Student: The target is the ASCH domain-containing protein from Nitrososphaerota, and the binder is a nanobody.
Target sequence: MLKCLSLRQPYAELVVDGRKIIETRRWNTNFRGKFLIHASKAIDKQSATLLNIDCSKLTKGAVMGLAFLYDVKKYTSKEDFLADKDKHFSINFSAPKYGFLLKGAKKLNKPIPMLGQLGFFDVYHPTFIYC
Starting nanobody: QVQLQESGGGLVQAGGSLRVSCAASGRTSGIAAYAWFRQAPGKEREFLAAMLFGVLTYYGDSVRGRFTISRDYAKNSVDLQLDGLRPEDTAVYYCAAQRAGPSSSRSGGIVYWGQGTQVTVSS

A model of the two together, with the target as the first chain:
């Protein structure tokens, strides 16, 4: 099964461009490995405004890339969180906060429309492989 | 909704090469996976190769190292390069495509099949 994670824009774009190398969540995970980046239909308008990013041209509702999750760090203070601001592109801290450390980002040549789900979710591994 | 057309089959001498192509048309934007299979007379259909999301590739054990799957975005095709062909590679080669979706979704996992292209390897 391929794992997939849904992100609001502009964060999905920043990840697949290799600019955002920490994805932040309020939950931890034991998952490590390659996963698909899905851009949700939702836009983080506050973040888009603060980052001066026009989301009208960005992919929504589709798988748009992949990345590799190699470790997770826990942020225990606002100071620790803001020290990584250039890596996660977030300004809001509320405990608990986890940073998913990413590498190997790659953008697909063409996005693939797909519905997202919460958390890491499984995408059909083609039944072809079981043959 | 999706039509798949294979081409590039034919007759080739043992040790030779062929390139088979799978052209997709129709509502292809939601297709996340393409695969190649083959079926020889009297045998079950055999998995050869798959490409997921244009970036992840998988190969069947019998063809690893000899066959290469690739995507041509300009031609909107998924190709299989067949190298080092042997008489036992003689079969009809089929393209398949699968729609994207979460594994919990009925809209994902729909599979489309092409009509096949004959590959014949003479000794």
């Amino acid at each position: 099964m391929l794992k997939c994670l849904s992100l609001r824009q502009p964060y999905a774009e920043l990840v697949v461009d290799g600019r955002k190398i920490i994805e932040t969540r309020r939950w931890n995970t034991n998952f490590r490995g390659k996963f698909l980046i899905h851009a949700s239909k939702a836009i983080d308008k506050q973040s888009a405004t603060l980052l001066n990013i026009d989301c009208s041209k960005l992919t929504k509702g589709a798988v748009m890339g992949l990345a590799f999750l190699y470790d997770v760090k826990k942020y225990t203070s606002k100071e620790d969180f803001l020290a990584d601001k250039d890596k996660h592109f977030s300004i809001n801290f509320s405990a608990p906060k986890y940073g998913f450390l990413l590498k190997g980002a790659k953008k697909l040549n063409k996005p693939i429309p797909m519905l997202g789900q919460l958390g890491f979710f499984d995408v059909y591994h083609p039944t072809f492989i079981y043959c | 909704q999706v039509q798949l057309q294979e081409s590039g089959g034919g007759l080739v001498q043992a040790g030779g090469s062929l390139r088979v192509s799978c052209a997709a048309s129709g509502r292809t934007s939601g297709i996340a996976a393409y695969a190649w299979f083959r079926q020889a007379p009297g045998k079950e259909r055999e998995f050869l190769a798959a490409m997921l999301f244009g970036v992840l590739t998988y190969y069947g054990d019998s063809v690893r190292g000899r066959f290469t799957i690739s995507r041509d975005y300009a031609k909107n095709s998924v190709d299989l390069q067949l190298d080092g062909l042997r008489p036992e590679d003689t079969a009809v080669y089929y393209c398949a495509a699968q729609r994207a979706g979460p594994s919990s979704s009925r809209s994902g996992g729909i599979v489309y099949w092409g009509q096949g292209t004959q590959v014949t390897v003479s000794s």
The structures and the effects of each sequence change are not measured; they are inferred from how a structure prediction model scores the interface.

Student: The first candidate carries two mutations in CDR3, A to L at position 100 and G to S at position 101, counting straight along the chain. How does it fare against the starting design, our first reference?

Tutor: It is predicted to impair binding, by a large margin, so the starting design remains the reference. There, the binder's A100 packs on the target's M114, and G101 pairs backbone to backbone with the target's Y124. With both mutations the model no longer settles on a reliable arrangement for either residue. Both new side chains are larger, so crowding is a plausible cause, but the pair can't be separated here.

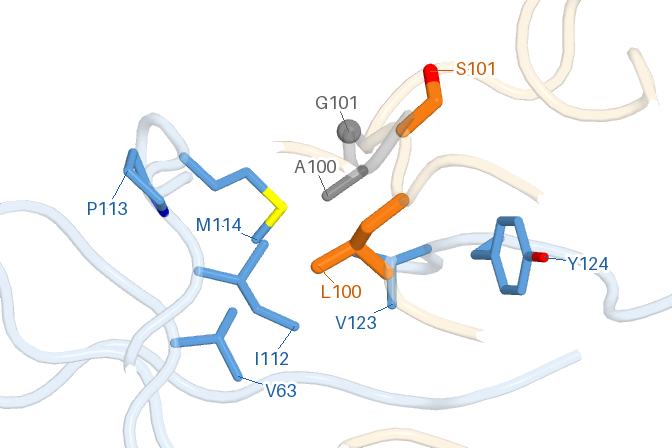
Close-up of A100L and G101S, with the old side chains in gray, the new ones in orange and target residues V63, I112, P113, M114, V123 and Y124 in blue. Only one of the repeated predictions is pictured each time, with dashes for its possible hydrogen bonds; some don't hold up in repeat predictions, and the text doesn't count them.

Student: Next is a single mutation at the start of CDR3, A to G at position 96. What does losing one methyl group do?

Tutor: It is predicted to improve binding, and this candidate becomes the reference. The contacts don't tell us why. Neither A96 nor G96 holds a steady contact with the target, and two contacts elsewhere actually disappear: the binder's A32 on the target's I112, and Y58 on I129. Glycine does give a backbone more freedom, which may help the loop settle, but that is only an inference.

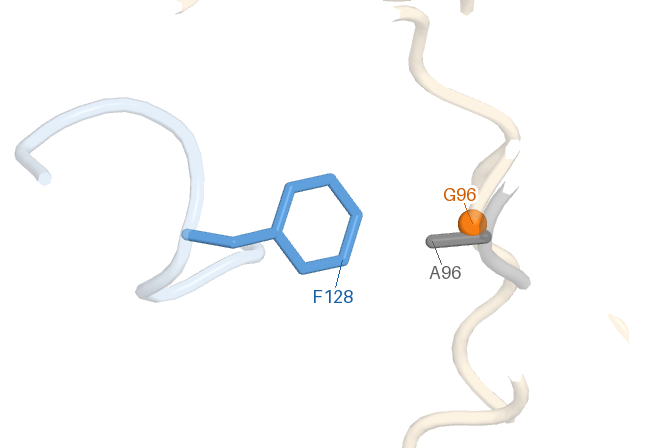
Close-up of A96G beside target residue F128.

Student: The next candidate changes three places at once: S to K at position 29 in CDR1, F to V at position 53 in CDR2, and S to T at position 103 in CDR3.

Tutor: That combination is predicted to impair binding severely, and the reference stands. The clearest change is at position 53. F53 reaches into a greasy patch of the target formed by L2, L36, V63, L108, I112 and V123, whereas V53 keeps only L36, L108 and I112. A smaller side chain probably fills that patch less well. K29 still grazes I112 and P113. T103 keeps the backbone pairing with D122 but loses the hydrogen bond that the serine side chain made to D122's backbone. With three mutations together, the blame can't be assigned to one.

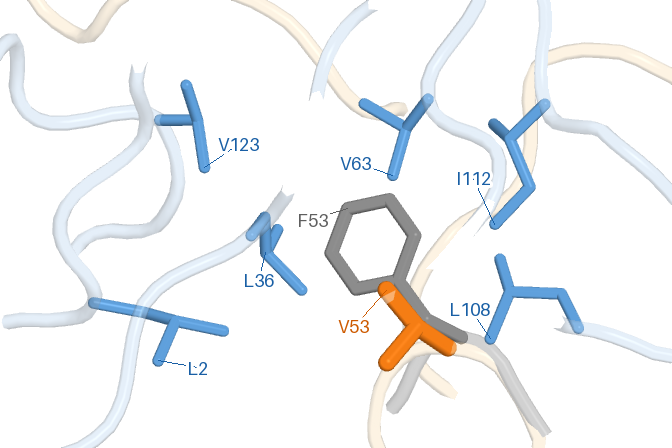
Close-up of F53V against target residues L2, L36, V63, L108, I112 and V123.

Student: Now a polar swap in CDR1, A to T at position 35.

Tutor: Binding is predicted to stay about the same, so the reference is kept. Neither A35 nor T35 has a steady contact with the target, which fits the flat result. The only gain is nearby, where the binder's A32 now packs on I112.

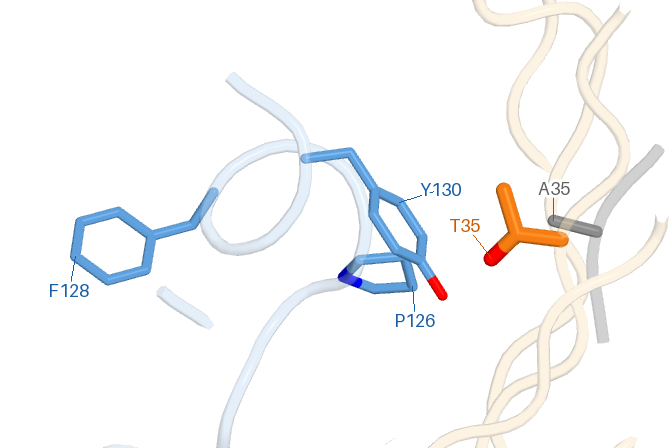
Close-up of A35T near target residues P126, F128 and Y130.

Student: Back to CDR3, with S to P at position 104. Does the target have a use for that serine?

Tutor: It seems to. The mutation is predicted to impair binding, and the reference doesn't change. S104 hydrogen-bonds to the target's Q117; P104 packs on Y124 instead, and the whole predicted pose shifts. Along the way P102 loses its packing on Q117, and S103 loses its hydrogen bonds with D122. A proline side chain has no polar group to replace serine's, which may be part of the cost.

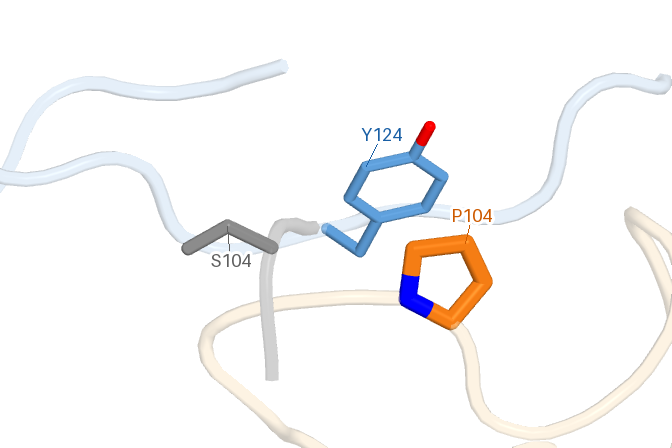
Close-up of S104P near target residue Y124, with the old binder laid onto the new pose.

Student: Three mutations again: I to L at position 31 and A to G at position 32, both in CDR1, plus G to Q at position 101 in CDR3. Position 101 was part of the first candidate, too.

Tutor: This time the combination is predicted to improve binding, and all three mutations carry forward into a new reference. L31 and G32 graze the target's I112, just as I31 and A32 did. At 101, the backbone pairing with Y124 gives way to light touches on M114, D122 and V123. Meanwhile the side chain of S103 gains a hydrogen bond to Y124's backbone, and A33 packs on F128, although V55 lets go of K106. Which mutation helps is unknown, but a larger residue at 101 is evidently tolerated in this setting.

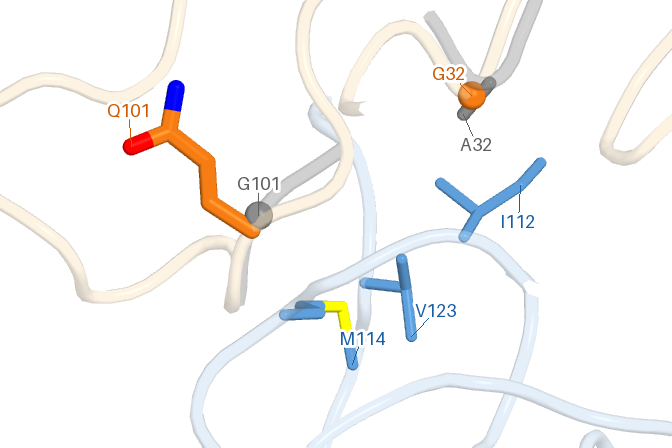
Close-up of G101Q and A32G with target residues I112, M114 and V123.

Student: Then L to F at position 52 in CDR2, together with A to D at position 100 in CDR3.

Tutor: It is predicted to impair binding greatly, so the reference holds. Before the change, L52 packs on the target's Y124 and A100 on M114; afterwards neither new residue has a dependable placement. Aspartate would bring a negative charge next to the greasy M114, a likely mismatch. The bulkier F52 could matter as well, and this pair doesn't tell us which does more.

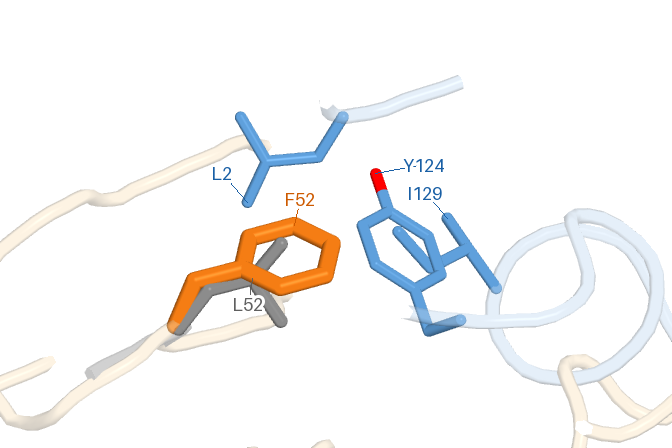
Close-up of L52F near target residues L2, Y124 and I129, with the variant laid onto the earlier design's pose.

Student: What about L to Y at position 31 in CDR1, with A to M at position 97 in CDR3?

Tutor: Binding is predicted to be impaired, again by a lot, and the reference stays put. The mutated residues themselves show little: Y31 brushes I112 as L31 did, and M97 finds only a light touch on F128. The losses are nearby in CDR3, where A100 no longer packs on M114 and S103 gives up its bond to Y124's backbone. Q101 does regain a backbone pairing with Y124. Both new side chains are bigger and may disturb the loops, though their effects can't be told apart.

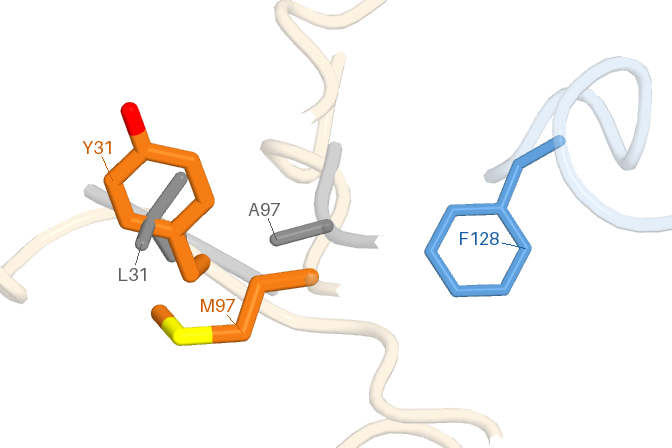
Close-up of L31Y and A97M near target residue F128.

Student: Two neighbors in CDR2 now: G to D at position 54 and L to F at position 56.

Tutor: The pair is predicted to improve binding, and both mutations enter the reference. L56 packs on the target's L2 and K34; F56 keeps those and adds L36 and L66. A larger, aromatic side chain probably covers more of this greasy surface. D54 merely grazes I112, so its share is unclear. F53 trades L108 for M114, and Q98 loses F128.

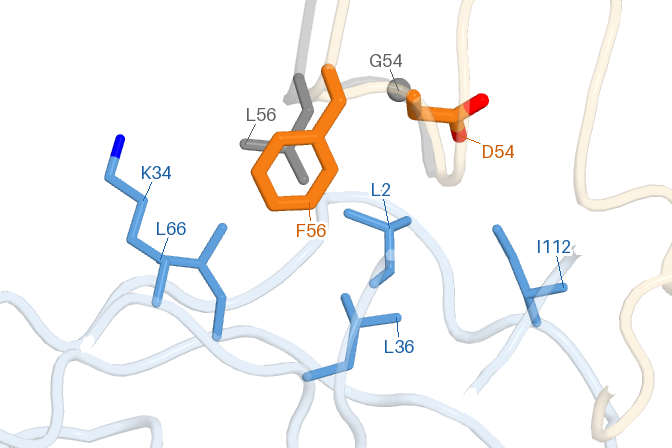
Close-up of L56F and G54D with target residues L2, K34, L36, L66 and I112.

Student: In CDR1, consider S to G at position 29 with A to P at position 33.

Tutor: Together they are predicted to impair binding badly, and the reference remains. S29 packs on the target's P113, but G29 only brushes it. A33 packs on Y124, and P33 has no steady contact at all; Q98 loses Y124, too. Proline is rigid and may force the loop out of shape, but the glycine came along with it, so that remains a guess.

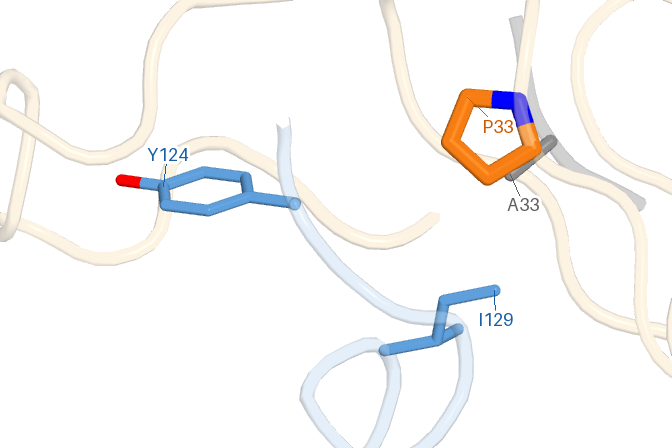
Close-up of A33P near target residues Y124 and I129.

Student: Position 101 returns on its own, Q to T.

Tutor: It is predicted to leave binding about level, so the reference keeps its glutamine. Q101 and T101 touch the same target residues, M114, V123 and Y124, and both do so lightly. F53 loses its packing on M114, with no clear predicted cost.

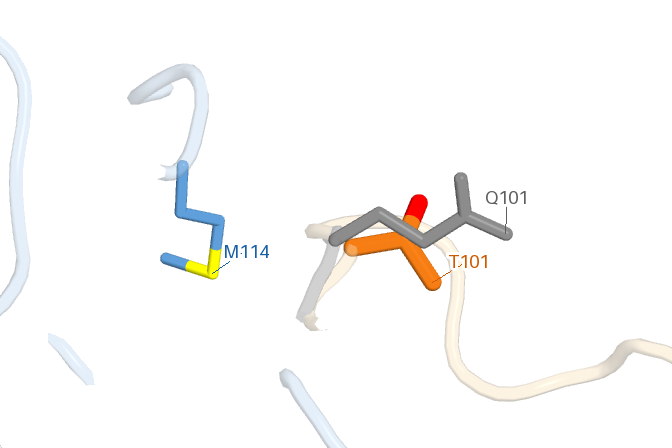
Close-up of Q101T near target residue M114.

Student: Three more together: L to P at position 31, L to Q at position 52, and A to L at position 100.

Tutor: This candidate is predicted to impair binding heavily, and the reference is unchanged. L52 packs on L2, Y124 and F128, while A100 packs on M114 and hydrogen-bonds to Y124 through its backbone. None of the three replacements is placed with confidence. Putting polar glutamine where leucine meets greasy and aromatic residues is a likely fault, but the other two mutations could contribute.

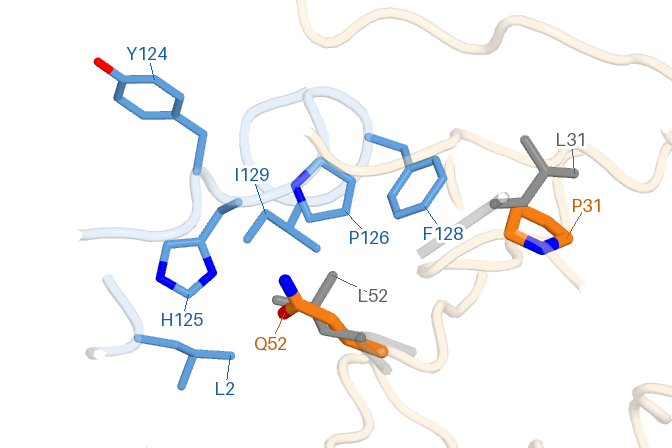
Close-up of L52Q and L31P with target residues L2, Y124, H125, P126, F128 and I129.

Student: A single CDR1 mutation, G to S at position 32. Could the extra side chain earn a contact?

Tutor: It does gain one, yet it is predicted to impair binding, and the reference stays. G32 only grazes I112 and Y124; S32 packs on I112. A polar side chain against greasy isoleucine may be a poor match. Elsewhere, F53 and P102 both lose M114, while Q98 and V111 gain F128.

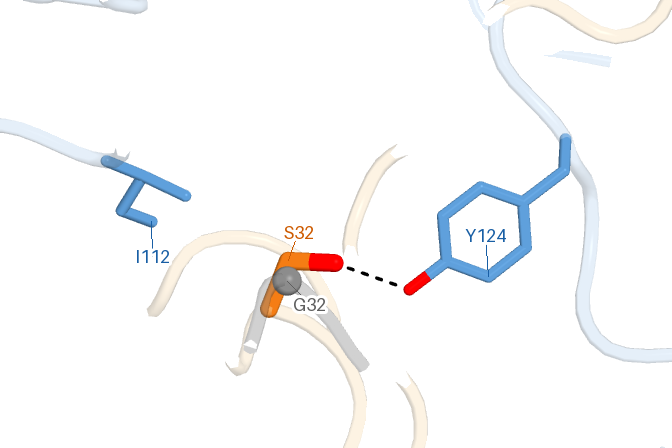
Close-up of G32S near target residues I112 and Y124.

Student: Position 29 alone now, S to I. Isoleucine is greasy, and so is P113.

Tutor: Even so, it is predicted to impair binding by a wide margin, leaving the reference in place. S29 packs on P113, but I29 has no reliable predicted position. Isoleucine is bulkier, so there may be too little room, though the contacts can't confirm that.

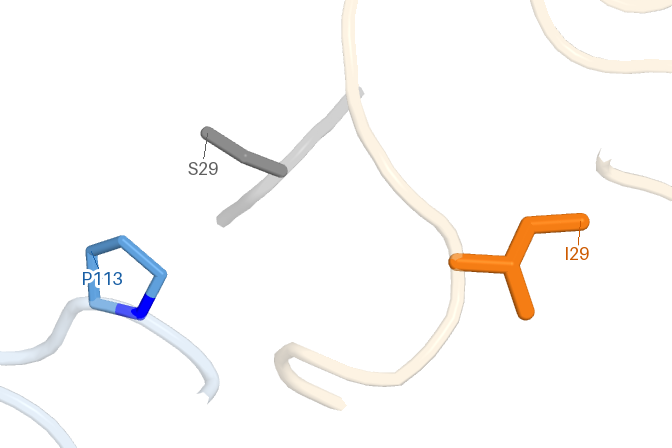
Close-up of S29I near target residue P113, with the variant laid onto the earlier design's pose.

Student: And Y to K at position 58, at the far end of CDR2?

Tutor: Binding is predicted to hold steady, and the reference is retained. Y58 only brushes L2, so there is little to lose; K58 packs on I129 instead. Q98 and V111 both pick up F128, without a clear predicted benefit.

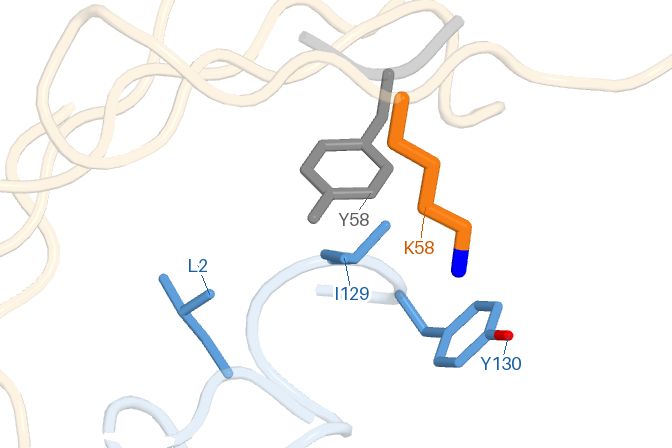
Close-up of Y58K near target residues L2, I129 and Y130.

Student: Next, G to D at position 30 in CDR1.

Tutor: That is predicted to make no real difference, so the reference carries on as it is. G30 lightly touches I112 and P113, and D30 packs on P113. Q98 and V111 again gain F128. More contacts, then, but no predicted gain in binding.

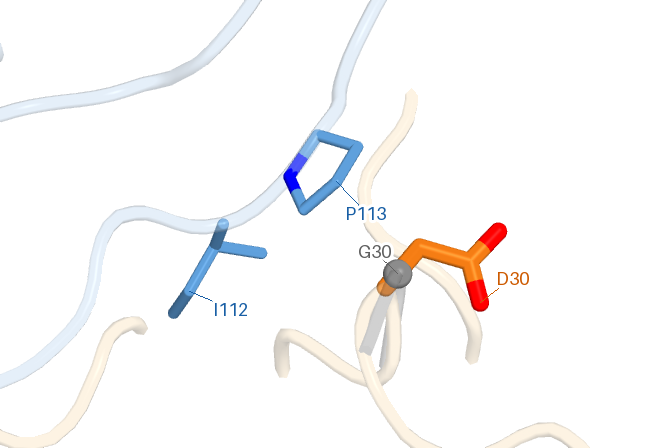
Close-up of G30D near target residues I112 and P113.

Student: That was the last candidate. Which design comes out best?

Tutor: The reference set by the CDR2 pair at 54 and 56. It carries A96G, I31L, A32G, G101Q, G54D and L56F, and is predicted to bind far better than the starting design.
Final nanobody: QVQLQESGGGLVQAGGSLRVSCAASGRTSGLGAYAWFRQAPGKEREFLAAMLFDVFTYYGDSVRGRFTISRDYAKNSVDLQLDGLRPEDTAVYYCGAQRAQPSSSRSGGIVYWGQGTQVTVSS

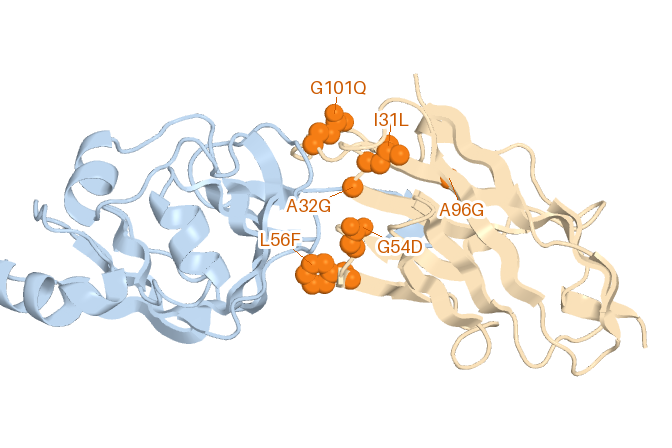
The whole final complex, with the target in pale blue, the binder in pale orange and the side chains that differ from the start as orange spheres.

Student: So what does this target want from a binder?

Tutor: The predictions favor greasy side chains from CDR2 on the target's greasy face. Position 53 appears to want a large aromatic: F53 meets L2, L36, V63, I112, M114, V123 and Y124, and the one candidate with valine there fared much worse, though two other mutations came with it. Phenylalanine at 56 also looks favorable, again with a partner mutation. Leucine suits 52, on L2, Y124 and F128; phenylalanine and glutamine both appeared only in failing combinations.

Student: And the CDR3 and CDR1 loops?

Tutor: In CDR3, the predictions favor keeping alanine at 100, beside M114, since neither leucine nor aspartate did well there, always in company. Keep S103 for its hydrogen bonds with D122 and Y124, and S104 rather than proline. Position 101 is more forgiving: glutamine and threonine score alike. In CDR1, small residues look best. Serine at 29 beat isoleucine outright, as well as lysine and glycine in combinations, and glycine at 32 beat serine. Avoid proline at 33, with the caution that it was never tried alone.

Student: Is a new contact a good enough reason to accept a mutation?

Tutor: Not by itself. S32, K58 and D30 all gained packing, and none was predicted to improve binding. A96G did improve it with no steady contact of its own. The predictions favor protecting the greasy core and the CDR3 hydrogen bonds first, and only an experiment could show whether any of these designs really binds.